# Side-chain replacements in a minibinder for phosphopantetheine adenylyltransferase

The target was phosphopantetheine adenylyltransferase from *Herpetosiphon aurantiacus*.

Target sequence: MTIAVYPASFDPITNGHLDVAARASRLFDELVLAVAHRPYKKLLFTTEQRIAMIRESVAHLPNVRVDAFSSLVVEYALEIGATVLVRGLRAATDFEHEFQMAHINHHLAPTLDTVCLMADQRFTLLSSSAVREIAAYGGDVSSFVPAHIALALKQAYQTHEESRA

Starting binder: MKSVEFVTDDGRRVRVYLLDDSVVVVLFSNKSSHSLKFRLDDDVPIVVFMHADDKLLAVRIRRDPDDGKISVRLIRVFR

All structures and outcomes were computed rather than measured, with each effect judged by comparing predicted interfaces.

## Candidate 1

V44A/V47K/R76Y ranked far worse than the starting design, the first template, and gave no reliable pose. The binder's loop residue V44 had rested on target R23, V47 in strand 5 had paired its backbone with target C116, and R76 in strand 7 had lain across target F95 and F99 while forming a salt bridge with E96. Tyrosine could not supply that charge pair.

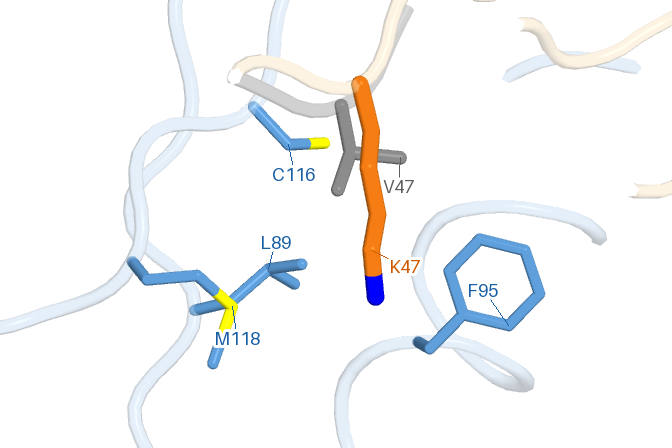
V47K beside target L89, F95, C116 and M118, with the old side chain gray, the new one orange and target residues blue. The close-ups each come from a single predicted structure, whose polar contacts are dashed; the discussion ignores those that don't recur across predictions.

## Candidate 2

D41Y/F49R/R76K came out far behind in the prediction, with no dependable placement. The binder's F49, in strand 5, had nestled among target F95, E98, F99, A102, T114 and C116, a largely nonpolar site where arginine's charge was probably costly. D41Y also removed a loop salt bridge to target R26.

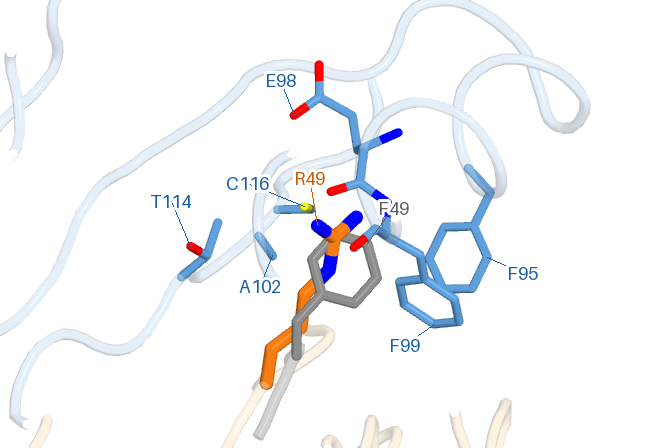
F49R among target F95, E98, F99, A102, T114 and C116.

## Candidate 3

F49L/L56T/A58V was expected to be a much weaker binder, and its pose was uncertain. In binder strand 6, L56 had covered target F99 and H103, and A58 had met F95 and F99. No charge was added, so altered size and branching may have spoiled the fit against this helix.

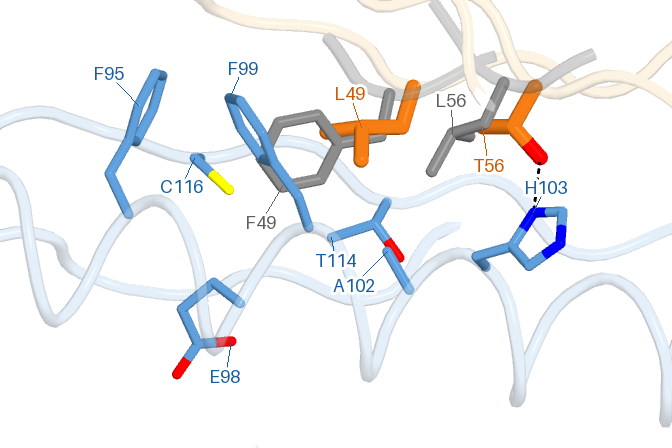
F49L and L56T with target F95, E98, F99, A102, H103, T114 and C116.

## Candidate 4

F38Q/R39K/L57K ranked far worse and found no convincing pose. In binder strand 4, F38 had leaned on target L27 and F28, while R39 had hydrogen-bonded to the target backbone at R26 through F28 and formed a salt bridge with D29. Glutamine offered less nonpolar surface, and lysine fewer hydrogen-bond donors. Binder L57 had only grazed target F99.

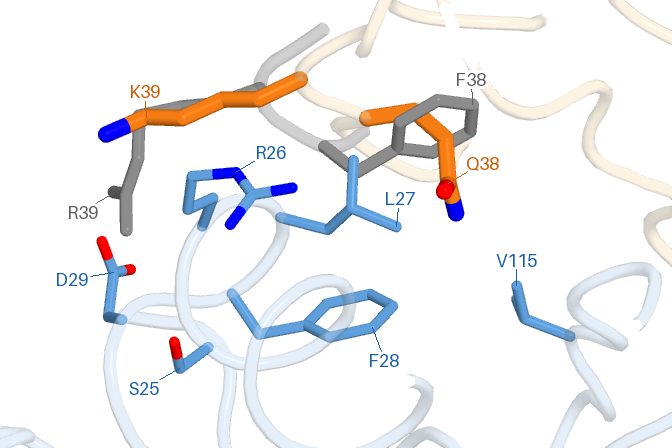
R39K and F38Q near target S25 through D29 and V115.

## Candidate 5

L36G/R39K/R76G was predicted to be very harmful, leaving the binder without a clear placement. Binder L36 had made little contact, but R76G stripped away the side chain spanning target F95, E96 and F99. Glycines can also destabilize strands, so the recurring R39K could not be singled out.

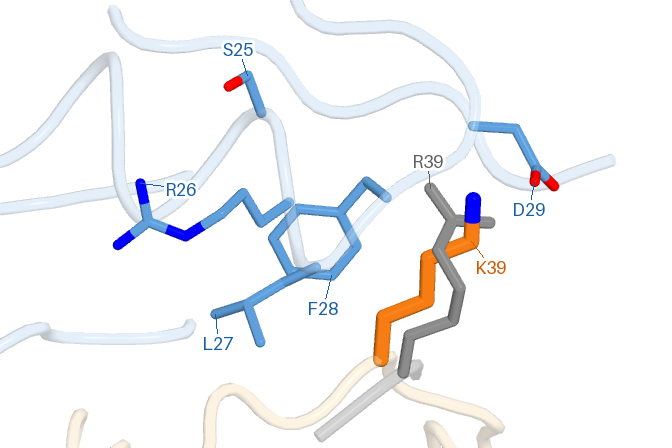
R39K beside target S25 through D29.

## Candidate 6

R39Q/V44E/L57F ranked worse. The binder's Q39 kept its backbone bond and packing with target L27 but lost the D29 salt bridge and the bonds to R26 and F28, a plausible cost. Binder E44 still touched target R23, and the salt bridge from binder D42 shifted from R26 to R23. Binder F57 remained peripheral.

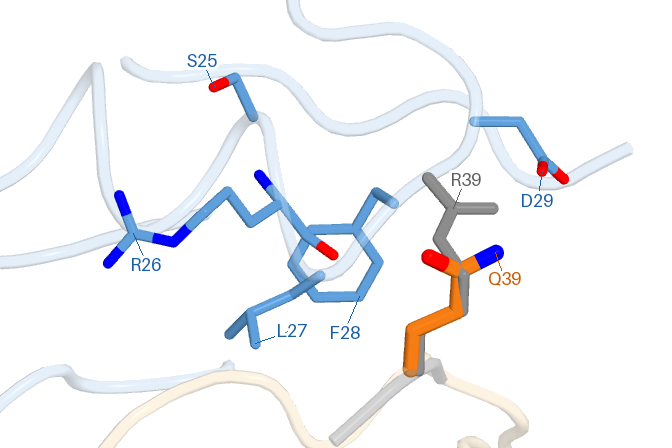
R39Q beside target S25 through D29.

## Candidate 7

H34R/V47I/F49M came out ahead in the prediction and became the template. In binder strand 4, R34 replaced histidine's hydrogen bond to target D113 with a salt bridge. The binder's larger I47 reached target F95, while flexible M49 preserved phenylalanine's contacts, including the backbone bond to target T114. The charge pair, the added packing or both may have helped.

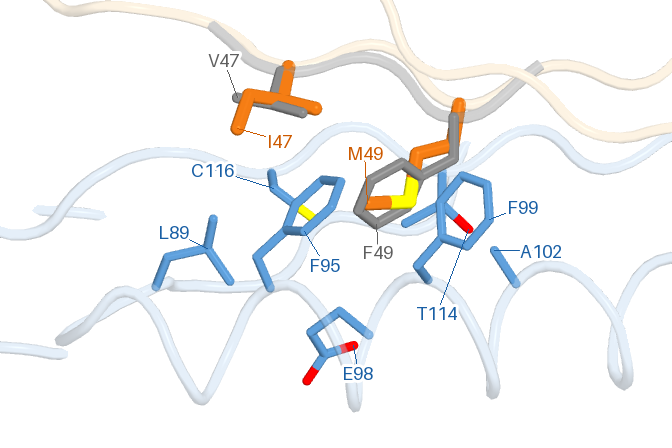
F49M and V47I with target L89, F95, E98, F99, A102, T114 and C116.

## Candidate 8

D41S/I47V/M50I ranked far worse than the new template. The binder's S41 gave up the salt bridge to target R26, V47 fell short of target F95, and D54 lost a hydrogen bond to target H106. Binder I50 touched target D113 as methionine had. These modest changes did not fully explain so large a drop.

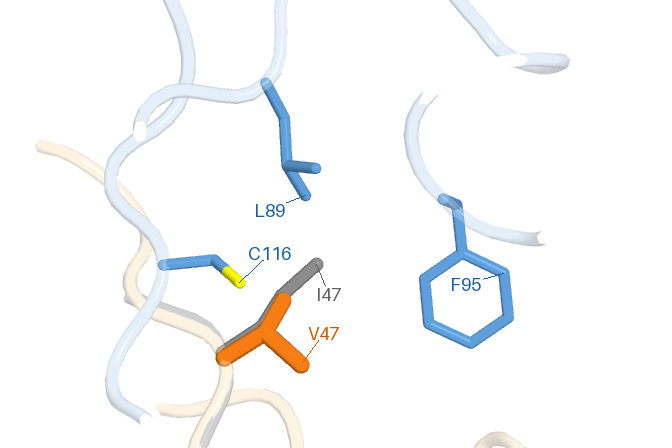
I47V near target L89, F95 and C116.

## Candidate 9

R34K/F38I/I75L was expected to be a weaker binder. Its K34 retained the salt bridge to target D113 and added a bond to the P110 backbone, and its I38 still met target L27 and F28. However, binder L75 in strand 7 only brushed target F95, and binder I46 lost touch with L27, suggesting looser nonpolar packing.

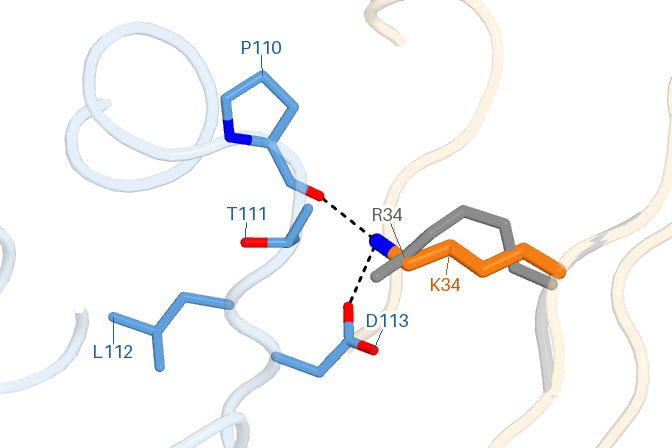
R34K beside target P110, T111, L112 and D113.

## Candidate 10

F38S/M49K/R76V came out far behind, with no trustworthy pose. Lysine resembles methionine in shape but would have carried a charge into the site by target F99 and A102. The binder also lost the ring that had covered target L27 and F28 and the arginine that had paired with E96.

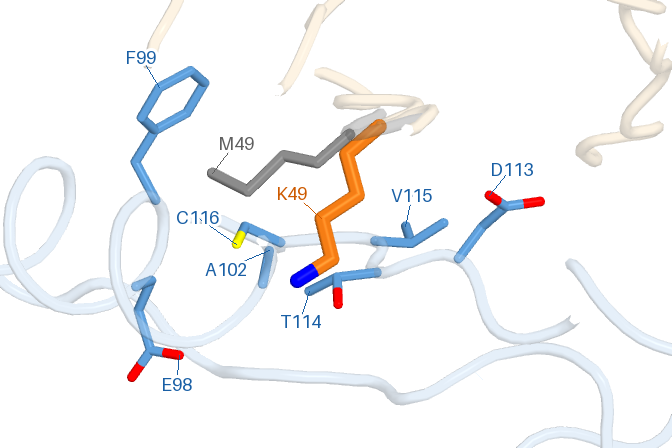
M49K, laid onto the template's pose, with target E98, F99, A102 and D113 through C116.

## Candidate 11

K37F/A58K/I75G was predicted to be very harmful, and no pose could be assigned with confidence. The binder's small A58 had sat against target F95 and F99, probably leaving little room for a long, charged lysine. I75G removed another contact with target F95, whereas binder K37 had been marginal to the interface.

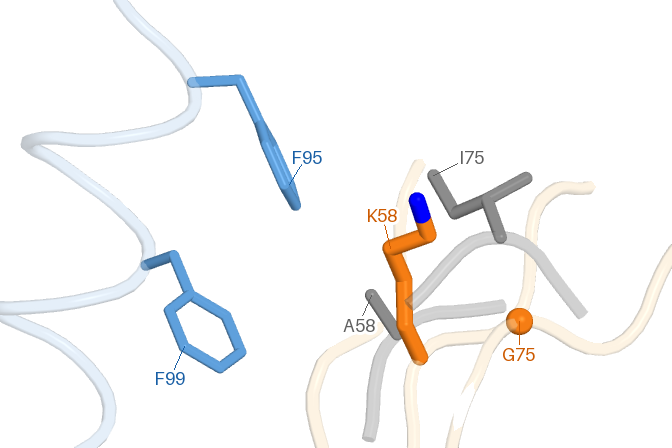
A58K and I75G facing target F95 and F99.

## Candidate 12

D41E/P45I/I47V ranked worse. The binder's E41 kept the salt bridge to target R26, and its V47 this time still touched F95. Binder I45, with the backbone NH that proline lacks, gained a backbone bond and packing with target M118. Apart from a lost bond between binder D54 and target H106, the contacts offered little explanation.

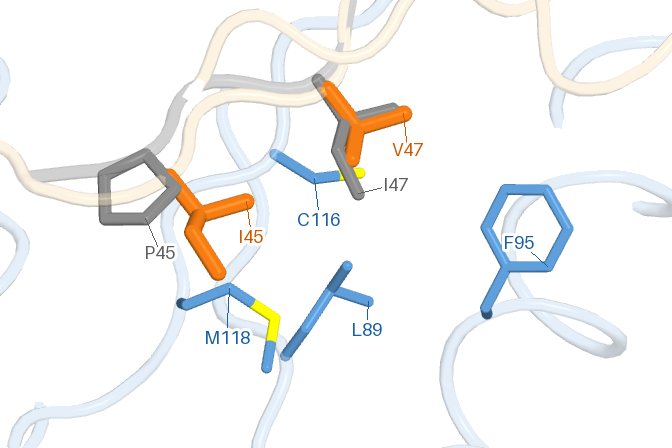
I47V and P45I near target L89, F95, C116 and M118.

## Candidate 13

D42W/M49Q/F78E came out behind in the prediction. The binder's polar Q49 held the backbone bond to target T114 but withdrew from F95, E98 and C116, apparently filling the site less well. Binder W42 traded the salt bridge with target R26 for contact with L27. In strand 7, binder E78 stayed against target F99 and H103, adding a hydrogen bond to the histidine.

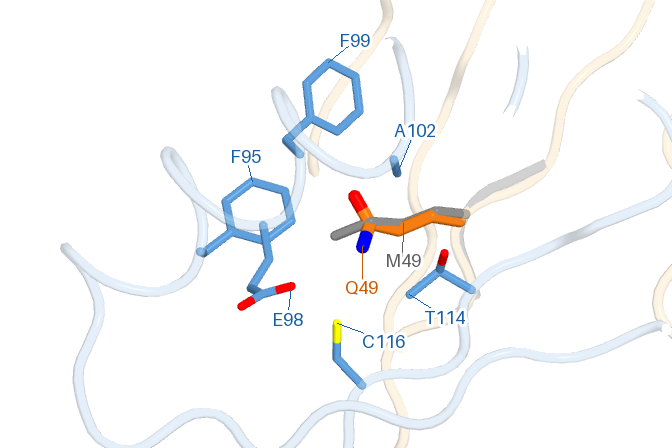
M49Q among target F95, E98, F99, A102, T114 and C116.

## Candidate 14

D41R/H51S/F78V was expected to be a stronger binder and became the template. At the end of binder strand 5, S51 hydrogen-bonded to target H106, whereas histidine had bonded to H103. The binder's loop residue D54 exchanged its bond to target H106 for bonds to H103 and H107, and V78 still met F99 and H103. Smaller side chains may have let the loop settle against these histidines. Binder R41 made no lasting contact, so the old salt bridge to target R26 appeared dispensable.

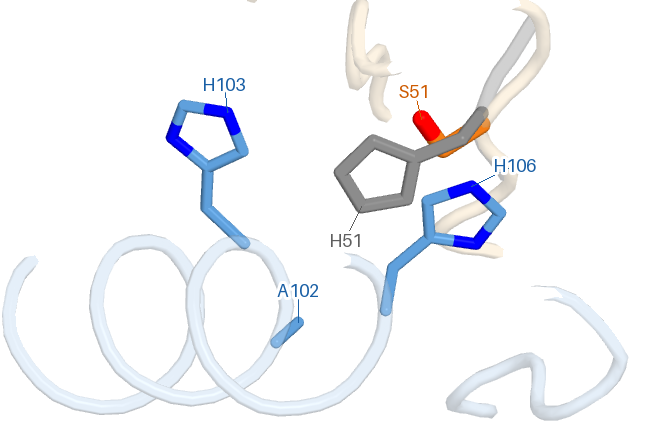
H51S beside target A102, H103 and H106.

## Candidate 15

V44I/L56D/L57N ranked far worse. The binder's D56 hydrogen-bonded to target H103 but lost leucine's contact with A102 and placed a charge against F99, probably a poor exchange. Binder D54 also lost its bonds to target H103 and H107, and V78 left H103. Closer contact between binder I44 and target R23 did not compensate, and binder N57 stayed peripheral.

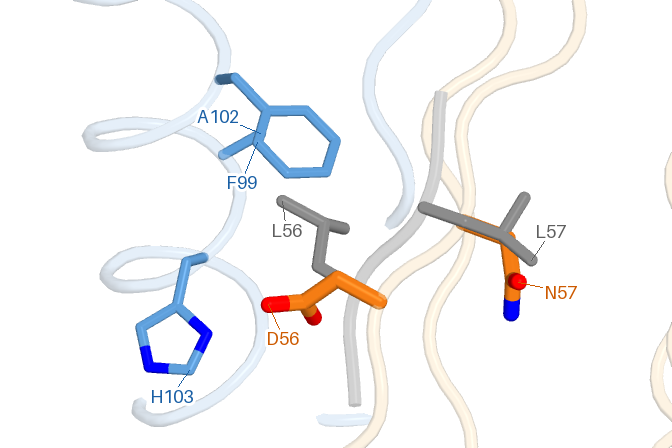
L56D and L57N near target F99, A102 and H103.

## Candidate 16

L36R/I46F/I47L was predicted to be very harmful. Contacts were gained: binder R36 bonded to target T83 and D113, F46 reached L27, and L47 added packing against C116. Yet binder F38 lost its contact with target L27, and R39 its backbone bond to that residue. The bulkier side chains may have displaced binder strand 4.

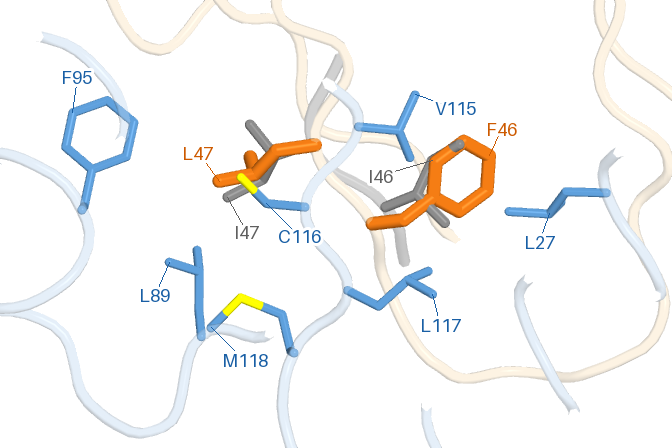
I47L and I46F with target L27, L89, F95 and V115 through M118.

## Candidate 17

I46V/K69T/I75L ranked better and became the template. In binder strand 5, V46 kept contact with target L117 and exchanged V115 for L27, while binder R39 gained packing against L27 and I47 against C116. The smaller valine may have allowed closer seating. Binder T69 lay away from the target, and L75 met target F95 as isoleucine had. Since I75L also appeared in candidate 9, its own contribution remained unclear.

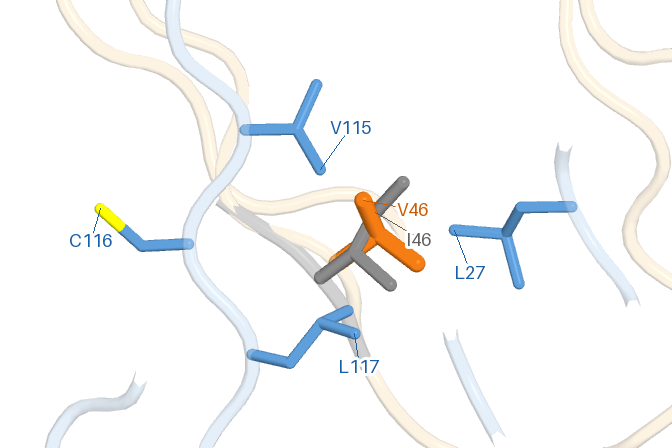
I46V near target L27, V115, C116 and L117.

## The resulting design

Candidate 17 was the best overall, ranking far better than the start with a confidently predicted interface. It carried H34R/D41R/I46V/V47I/F49M/H51S/K69T/I75L/F78V.

Final binder: MKSVEFVTDDGRRVRVYLLDDSVVVVLFSNKSSRSLKFRLRDDVPVIVMMSADDKLLAVRIRRDPDDGTISVRLLRVVR

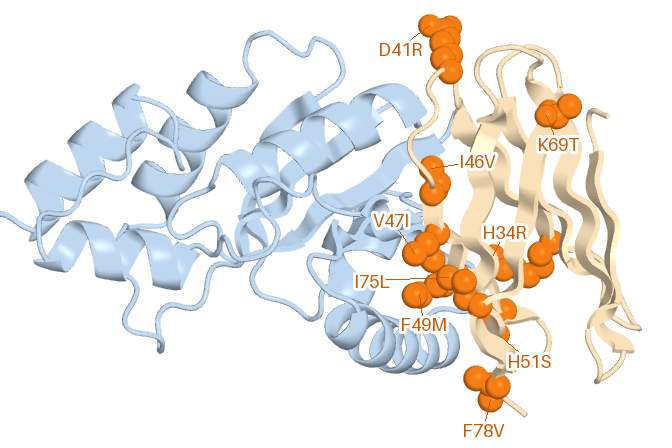
The final complex, with the target pale blue, the binder pale orange and side chains that differ from the start as orange spheres.

## What the target wanted from a binder

Replacements were always tested together, so these preferences were inferences. The predictions favored a binder strand paired through positions 47 and 49 with the backbone of target C116 and T114. Nonpolar binder side chains covered the helix bearing target F95, F99 and A102: isoleucine at 47, methionine or phenylalanine at 49, leucine at 56, alanine at 58, leucine or isoleucine at 75 and valine at 78. Binder F38 and a compact V46 suited the patch around target L27.

At the rim, the predictions favored binder arginines at 34, 39 and 76, opposite target D113, D29 and E96, and aspartate at 42, opposite R26. Binder S51 and D54 supplied hydrogen bonds to target H106 and H103.

The predictions disfavored candidates with charge at binder positions 49, 56 or 58, extra bulk at 36 and 46, glycine in the contacting strands, or any replacement of R39 or R76. New contacts were of little predicted value when established packing or backbone bonds were lost with them.